# Nanobody replacements against a YafQ family toxin

The target is a type II toxin-antitoxin system YafQ family toxin.

Target sequence: MAKPEKTQKRADRPKQCAQTSEFKKSWDRFNRAGRRDMNDVRNVMAMLFLGQQLPAEYLDHALTGDWSGFRECHIGGDFLMIYENTRPDLITFVDLGSHSELFK

Starting nanobody, numbered sequentially along the chain: QVQLQESGGGLVQAGGSLRLSCAASERIDNLVYVGWYRQAPGKEREFVATILDSGSIYYADSVKGRFTISRDNAKNTVYLQMNSLKPEDTAVYYCAALLSRDDRYKRYWGQGTQVTVSS

Folding the sequences together gives this model.
Amino acid sequence: MAKPEKTQKRADRPKQCAQTSEFKKSWDRFNRAGRRDMNDVRNVMAMLFLGQQLPAEYLDHALTGDWSGFRECHIGGDFLMIYENTRPDLITFVDLGSHSELFK
Amino acid sequence: QVQLQESGGGLVQAGGSLRLSCAASERIDNLVYVGWYRQAPGKEREFVATILDSGSIYYADSVKGRFTISRDNAKNTVYLQMNSLKPEDTAVYYCAALLSRDDRYKRYWGQGTQVTVSS
């Protein structure tokens, strides 16, 4: 009796995540200040990395004009994340901050 | 204003190589990223490769192992070395650059350069 041949379905490839220098600097600043729970940012990043649509409370929306291709979402209050979803296989976390910091 | 000019496109047989250049009017070490996109007729523009100011590099799955992005800050130029070209790589290739927060994260596009890969 011949050995059964292995049949293997390929897993979907995971989405790549990029972080800009500005995102890393802003992350460090907010983390050191301690006034924001950075797990809230991690949770949003995870949902985006997994290709999930963000719940409505995050007010996730596309930016316009010269910002075309970028999205903004609200982590909480006046604490925003700018990101770029570069389909199909890359998401770039661009920056974190308040409205005034990001949109001077 | 950043101006981007692509060059190095052309006609090449499958299996061949081309090197694209993207010359920037501003210093490229002040950009958040510089990258390459492509658009085939009747299709949406798709990501190809990007290099961040940190030096981190990302590729689309369809080009990994065949394409290499690099930069030369002294020449204000980003390169895309394309090896093992396939007819599916036929497209207009665009350079794109994202400016820093101080420039309000503006993204600029070049005019594009045609790459045609014959079978």

Every structure and binding outcome described here is computed rather than measured.

## Candidate 1

Problem: Could the binder replacements D53S+R101D+Y105P weaken the interaction with the target?

Solution: Yes, the predicted weakening is large, so the starting design remains the reference, the best design so far. There, binder D53 hydrogen-bonds to target S21, binder R101 engages target S26 and D95, and binder Y105 lies against target E22, W67, V94 and D95. The candidate has no reliable bound arrangement. Charge reversal and ring loss are plausible causes, but their effects cannot be separated.

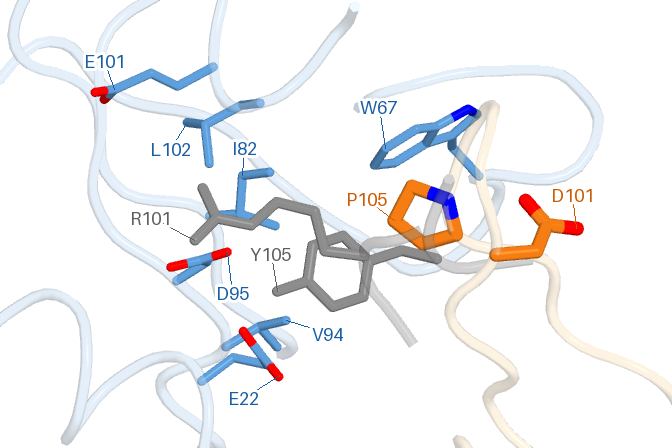
Y105P+R101D overlaid on the reference pose near target E22, W67 and D95, with old side chains gray, new ones orange and target residues blue. In every panel, a dashed line is a polar contact in that particular model; the text follows the consensus of the predictions, so the two can differ.

## Candidate 2

Problem: Is the R101D+Y105P+K106E version a better binder than the reference?

Solution: No, it is predicted to be far poorer. Keeping binder D53 does not restore a credible complex. Binder K106 only grazes target D66, and glutamate there might repel it, though the other two replacements could account for the loss.

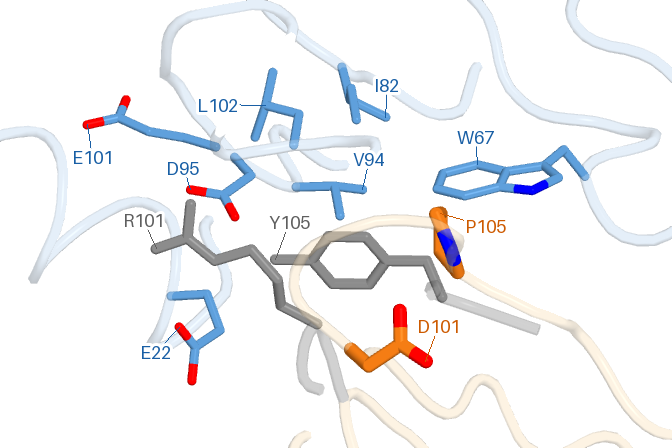
Y105P+R101D overlaid on the reference pose near target W67, V94 and D95.

## Candidate 3

Problem: Assuming the D103R variant were built, would it beat the reference at binding?

Solution: Most likely, yes: predicted binding improves, and D103R is carried forward. Neither side chain holds a steady target contact in this comparison, so the contacts do not explain the gain.

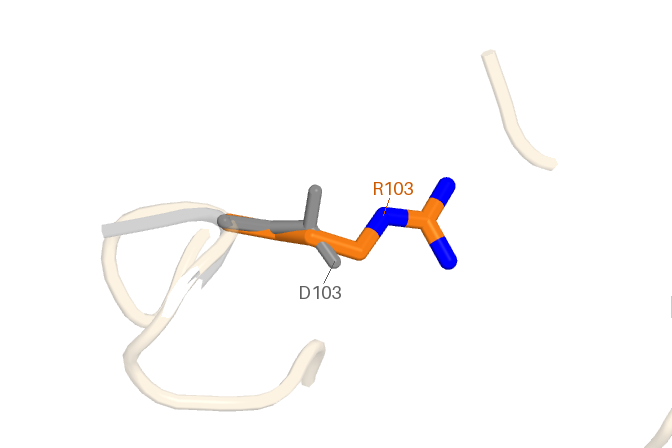
D103R, with no target residue close enough to draw.

## Candidate 4

Problem: Assess whether Y58E is likely to gain or lose affinity.

Solution: It is expected to lose a great deal. Binder Y58, in CDR2, rests on the target's strand residues A18 and L90, whereas the glutamate variant cannot be placed confidently. This nonpolar patch probably suits a ring much better than a charge, which is costly to remove from water.

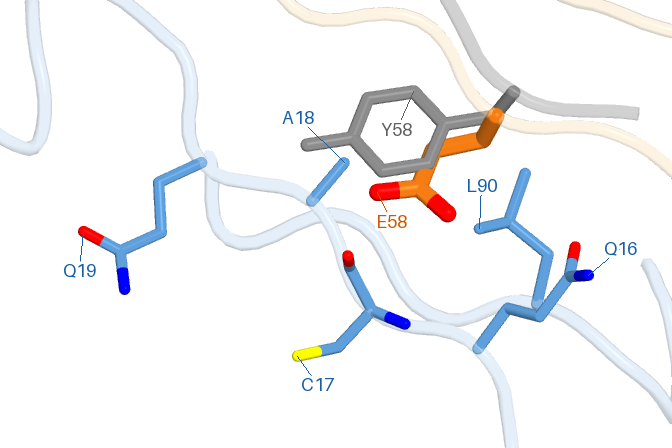
Y58E beside target Q16, A18 and L90.

## Candidate 5

Problem: Does the nanobody bind the target better with L52A?

Solution: No, modelled binding is far worse. Binder L52, in CDR2, only brushes target A18, Q19 and T20, yet alanine leaves no dependable pose. The larger hydrophobic side chain may exclude water or support the loop's shape.

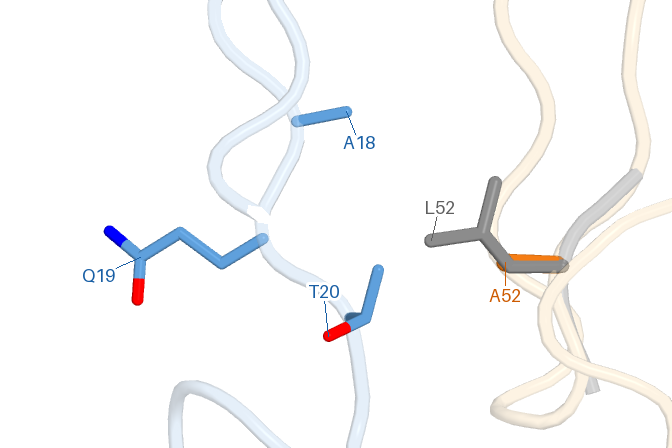
L52A overlaid on the reference pose beside target A18, Q19 and T20.

## Candidate 6

Problem: Could L52Y+Y105P+K106R weaken the interaction?

Solution: Yes, the prediction is much weaker binding, with no convincing complex. In the reference, binder L52 skims target A18 through T20, and binder K106 forms a salt bridge with target D66. Arginine preserves that positive charge, but tyrosine adds bulk at 52, and proline at 105 removes the ring against target W67 and V94 while restricting the backbone. No single cause is isolated.

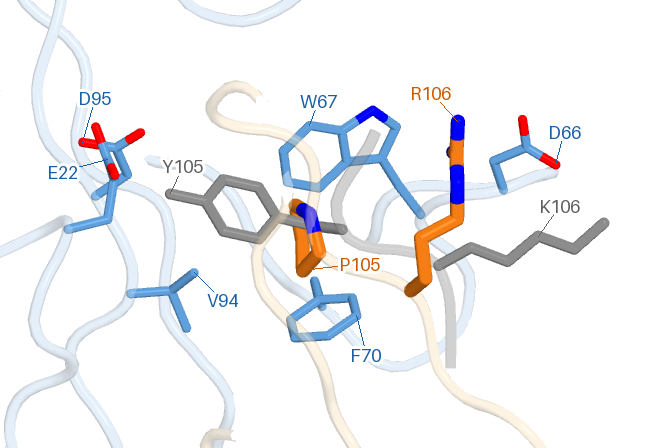
Y105P+K106R near target D66, W67 and V94.

## Candidate 7

Problem: Please check whether the Y105F version is a better binder than the reference.

Solution: Yes, it is predicted to be better, and it becomes the reference. This CDR3 ring loses its hydrogen bond to target D95, keeps its packing and adds target F70. Elsewhere, binder F47 meets target P88, and binder Y58 hydrogen-bonds to the backbone of target C17. In this setting, the ring seems to matter more than its hydroxyl.

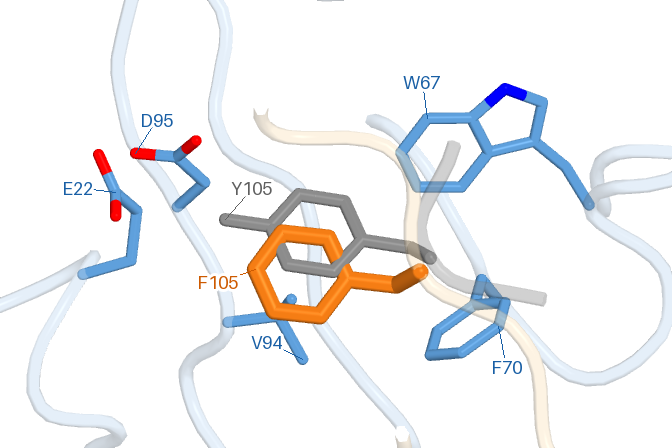
Y105F among target E22, W67, F70, V94 and D95.

## Candidate 8

Problem: If built, would the S54D variant outperform the reference?

Solution: Probably not; predicted binding is about even, and the reference stays. Binder S54 has no steady partner, while aspartate forms a salt bridge with target K24. Binder Y33, E44 and F47, however, lose packing against target E84, R87 and P88, respectively, which may offset the new attraction.

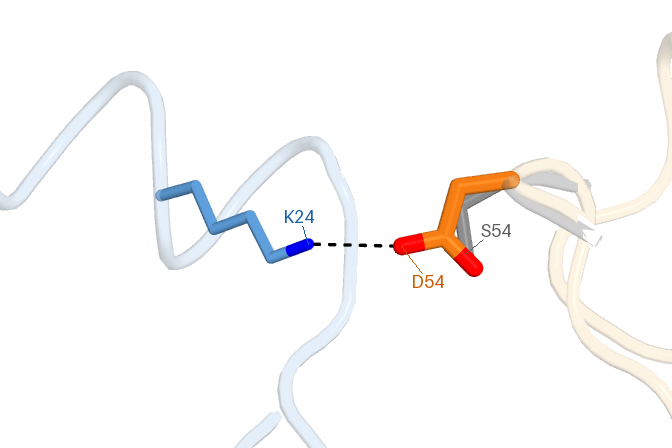
S54D beside target K24.

## Candidate 9

Problem: Assess whether D102N is likely to raise or lower affinity.

Solution: Computed affinity falls sharply. Binder D102, in CDR3, lightly touches target K104, and neutral asparagine keeps no steady contact. Binder E44 and F47 also lose contacts around target T86 and R87, although binder D61 gains packing on target R13. The binder may shift as a whole, since the small local change hardly explains the loss.

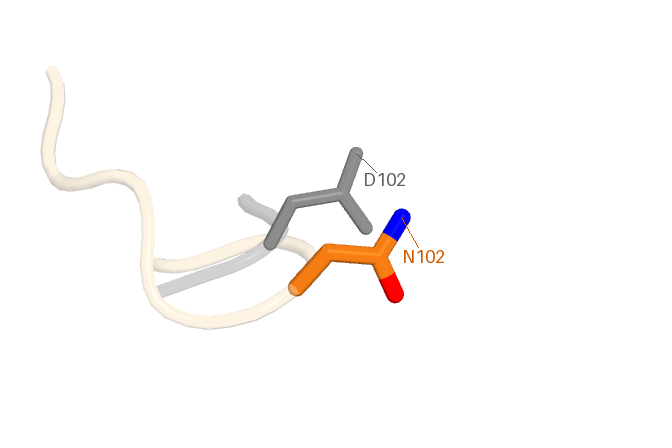
D102N, with no target residue near enough to show.

## Candidate 10

Problem: Does binding improve with D53S+Y59A+R103H?

Solution: No, it is predicted to be far worse, and no trustworthy pose emerges. In the current reference, binder R103 forms salt bridges with target E22 and D95 and hydrogen-bonds to target S26 and the L96 backbone. Shorter, mostly neutral histidine is unlikely to sustain that network. Binder D53's bond to target S21 and binder Y59's backbone bond to target Q16 are also at stake, so the blame may be shared.

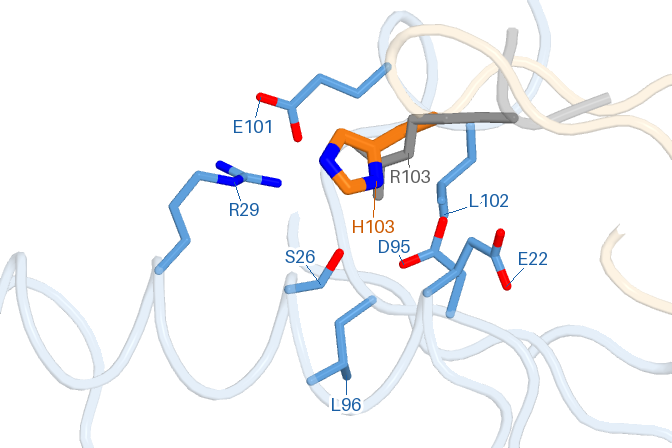
R103H near target E22, S26, D95 and L96.

## Candidate 11

Problem: Could D53L+R103I+F105M loosen the binder's hold?

Solution: Yes, the modelled interaction is far weaker, with no well-defined pose. Leucine and isoleucine side chains cannot reproduce the polar links to target S21, E22 and D95. Methionine offers a flexible chain where a flat ring meets target W67 and F70. Any of these changes could contribute.

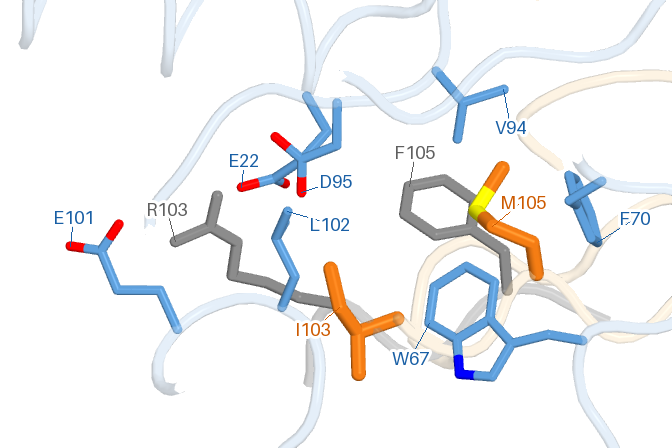
F105M+R103I overlaid on the reference pose near target E22, W67, F70 and D95.

## Candidate 12

Problem: Is the Y33K+S54D+F105Y version a better binder than the reference?

Solution: Yes, it is computed to be better, and all three replacements are carried forward. In CDR1, binder Y33 packs against and hydrogen-bonds to target E84; lysine instead makes a salt bridge with it and a hydrogen bond to target T92. Binder D54 pairs with target K24, and binder D102 with target K104. Binder Y105 regains its hydrogen bond to target D95 but loses packing on target E22.

S54D alone is neutral and phenylalanine wins the earlier comparison at 105, which hints at Y33K, but no candidate tests it alone.

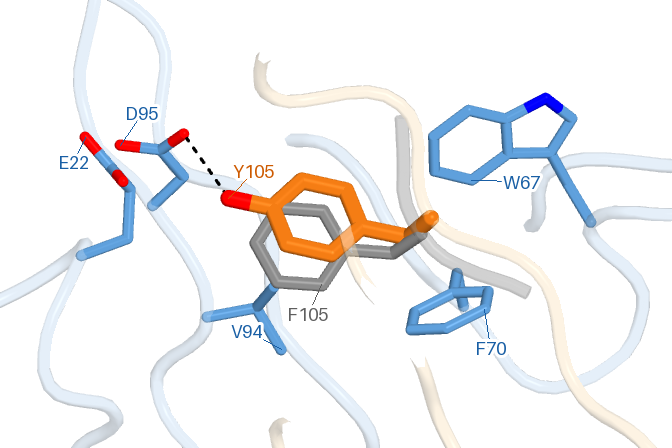
F105Y among target E22, W67, F70, V94 and D95.

## Candidate 13

Problem: Assuming D102N were built into this new reference, would it bind better?

Solution: Probably not; the two are predicted to be even, so D102 stays. Its salt bridge to target K104 dwindles to a glancing contact at little apparent cost. The contrast with candidate 9 suggests that a replacement's effect depends on the rest of the interface.

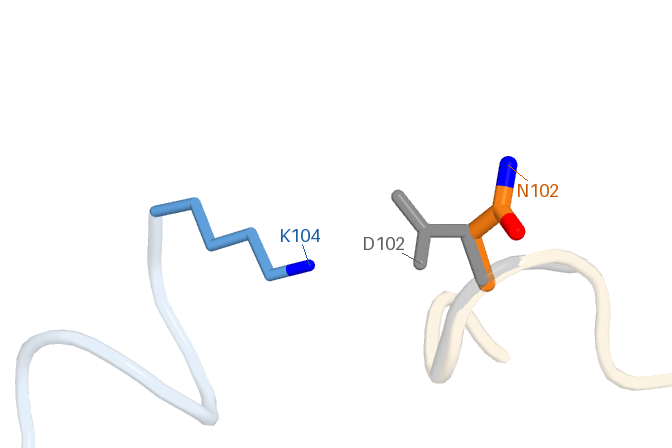
D102N beside target K104.

## Candidate 14

Problem: Assess whether D53T is likely to gain or lose affinity.

Solution: A large loss is predicted. Binder D53, in CDR2, hydrogen-bonds to both the side chain and backbone of the target's helix residue S21, which threonine scarcely reaches. Binder R103 also loses its packing and salt bridge with target E22, although binder Y105 gains packing there. Aspartate's carboxylate probably anchors this site in a way a hydroxyl cannot.

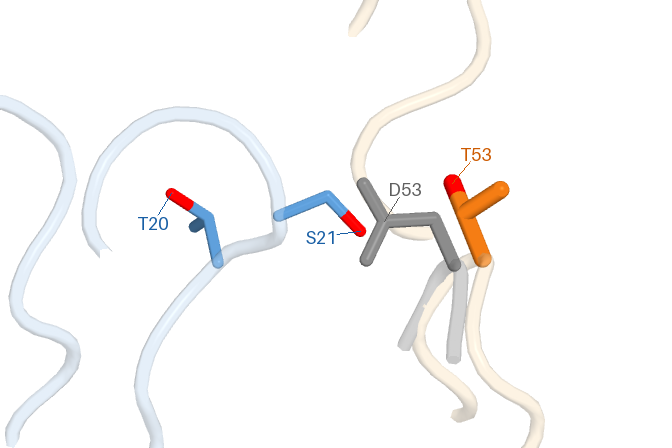
D53T beside target T20 and S21.

## Candidate 15

Problem: Does the nanobody bind better with D54R+Y59G+R104L?

Solution: No, expected binding is far worse, and its placement is uncertain. Arginine at 54 replaces the partner of target K24 with a like charge. Glycine at 59 may loosen the backbone that bonds to target Q16, while binder R104 has only a faint contact with target K104 to lose. Their separate effects are unresolved here.

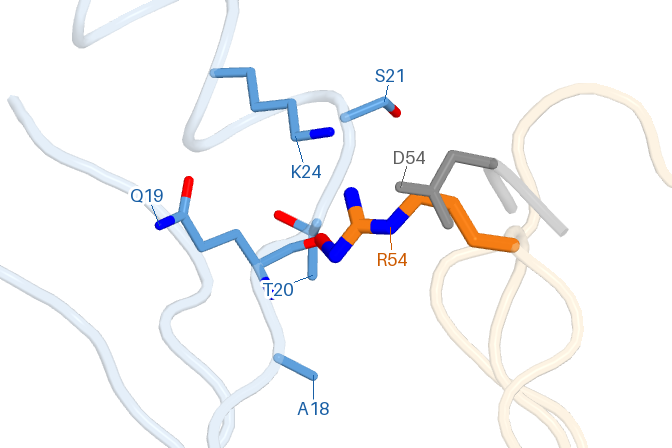
D54R near target T20, S21 and K24.

## Candidate 16

Problem: Could L52V weaken the interaction?

Solution: Unlikely; it is predicted to strengthen it, and L52V joins the reference. Binder L52 now sits against target A18 and Q19, whereas valine only skims those residues and target T20. The contacts do not explain the gain, though a compact, branched side chain may fit the loop better.

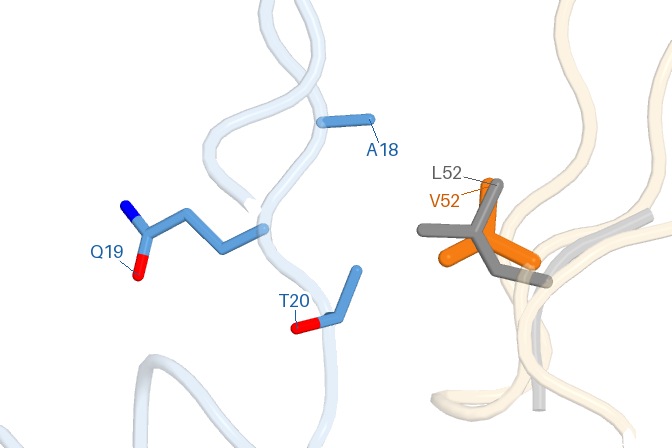
L52V beside target A18, Q19 and T20.

## Candidate 17

Problem: Please check whether the V52S version binds better than the reference.

Solution: No, it is modelled as a much poorer binder. Valine's light contact with target A18 through T20 gives way to an unresolved pose. Together with L52A, this suggests that binder position 52 needs some hydrophobic bulk.

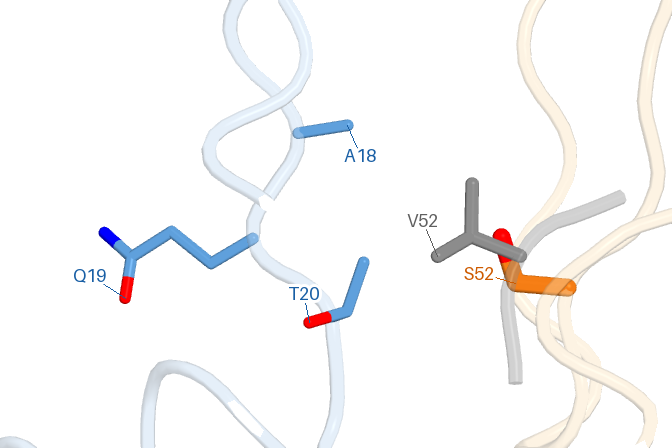
V52S overlaid on the reference pose beside target A18, Q19 and T20.

## Candidate 18

Problem: If built, would the R104M variant beat the reference?

Solution: Probably not; predicted binding is similar, and R104 stays. This CDR3 arginine only grazes target K104, and methionine finds no lasting partner, so the position appears peripheral.

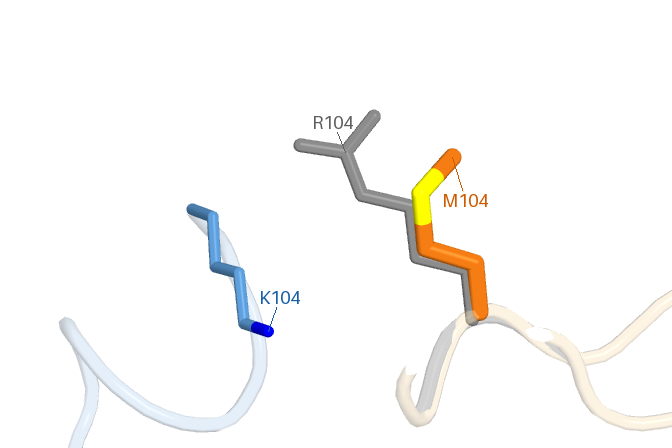
Binder R104M near target K104.

## What this target wants from a binder

The best design overall is candidate 16, which carries Y33K+L52V+S54D+D103R and is predicted to bind far better than the start, with a confidently modelled interface.

Final sequence: QVQLQESGGGLVQAGGSLRLSCAASERIDNLVKVGWYRQAPGKEREFVATIVDDGSIYYADSVKGRFTISRDNAKNTVYLQMNSLKPEDTAVYYCAALLSRDRRYKRYWGQGTQVTVSS

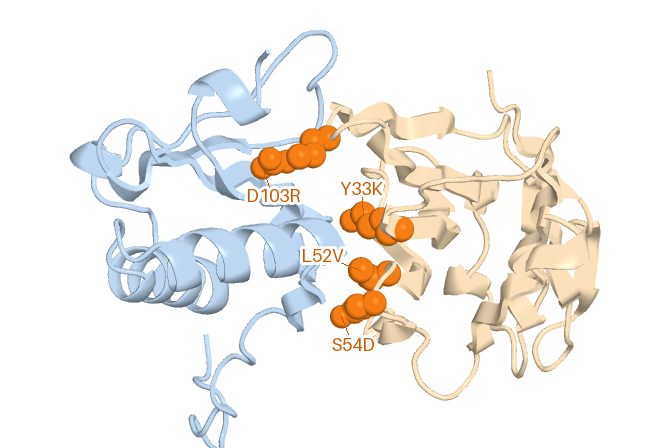
The final complex, with the target pale blue, the binder pale orange and side chains that differ from the start as orange spheres.

The predictions favor aromatic rings at two binder positions: tyrosine at 58 against target A18 and L90, and tyrosine or phenylalanine at 105 against target W67, F70 and V94. Framework F47 adds packing on target T86, P88 and L90. Binder position 52 suits a branched hydrophobic residue, preferably valine.

For polar contacts, they favor aspartate at 53 to hold target S21 and arginine at 103 to bridge target E22 and D95. The best design also pairs binder K33, D54 and D102 with target E84, K24 and K104, respectively, although the value of each pair is less certain, and a new salt bridge does not guarantee a gain.

The predictions disfavor glutamate at 58, alanine or serine at 52, and threonine at 53. Asparagine at 102 is risky, depending on context. Proline at 105, aspartate at 101, arginine at 54, and histidine or isoleucine at 103 also look best avoided, though each is tested only in combination.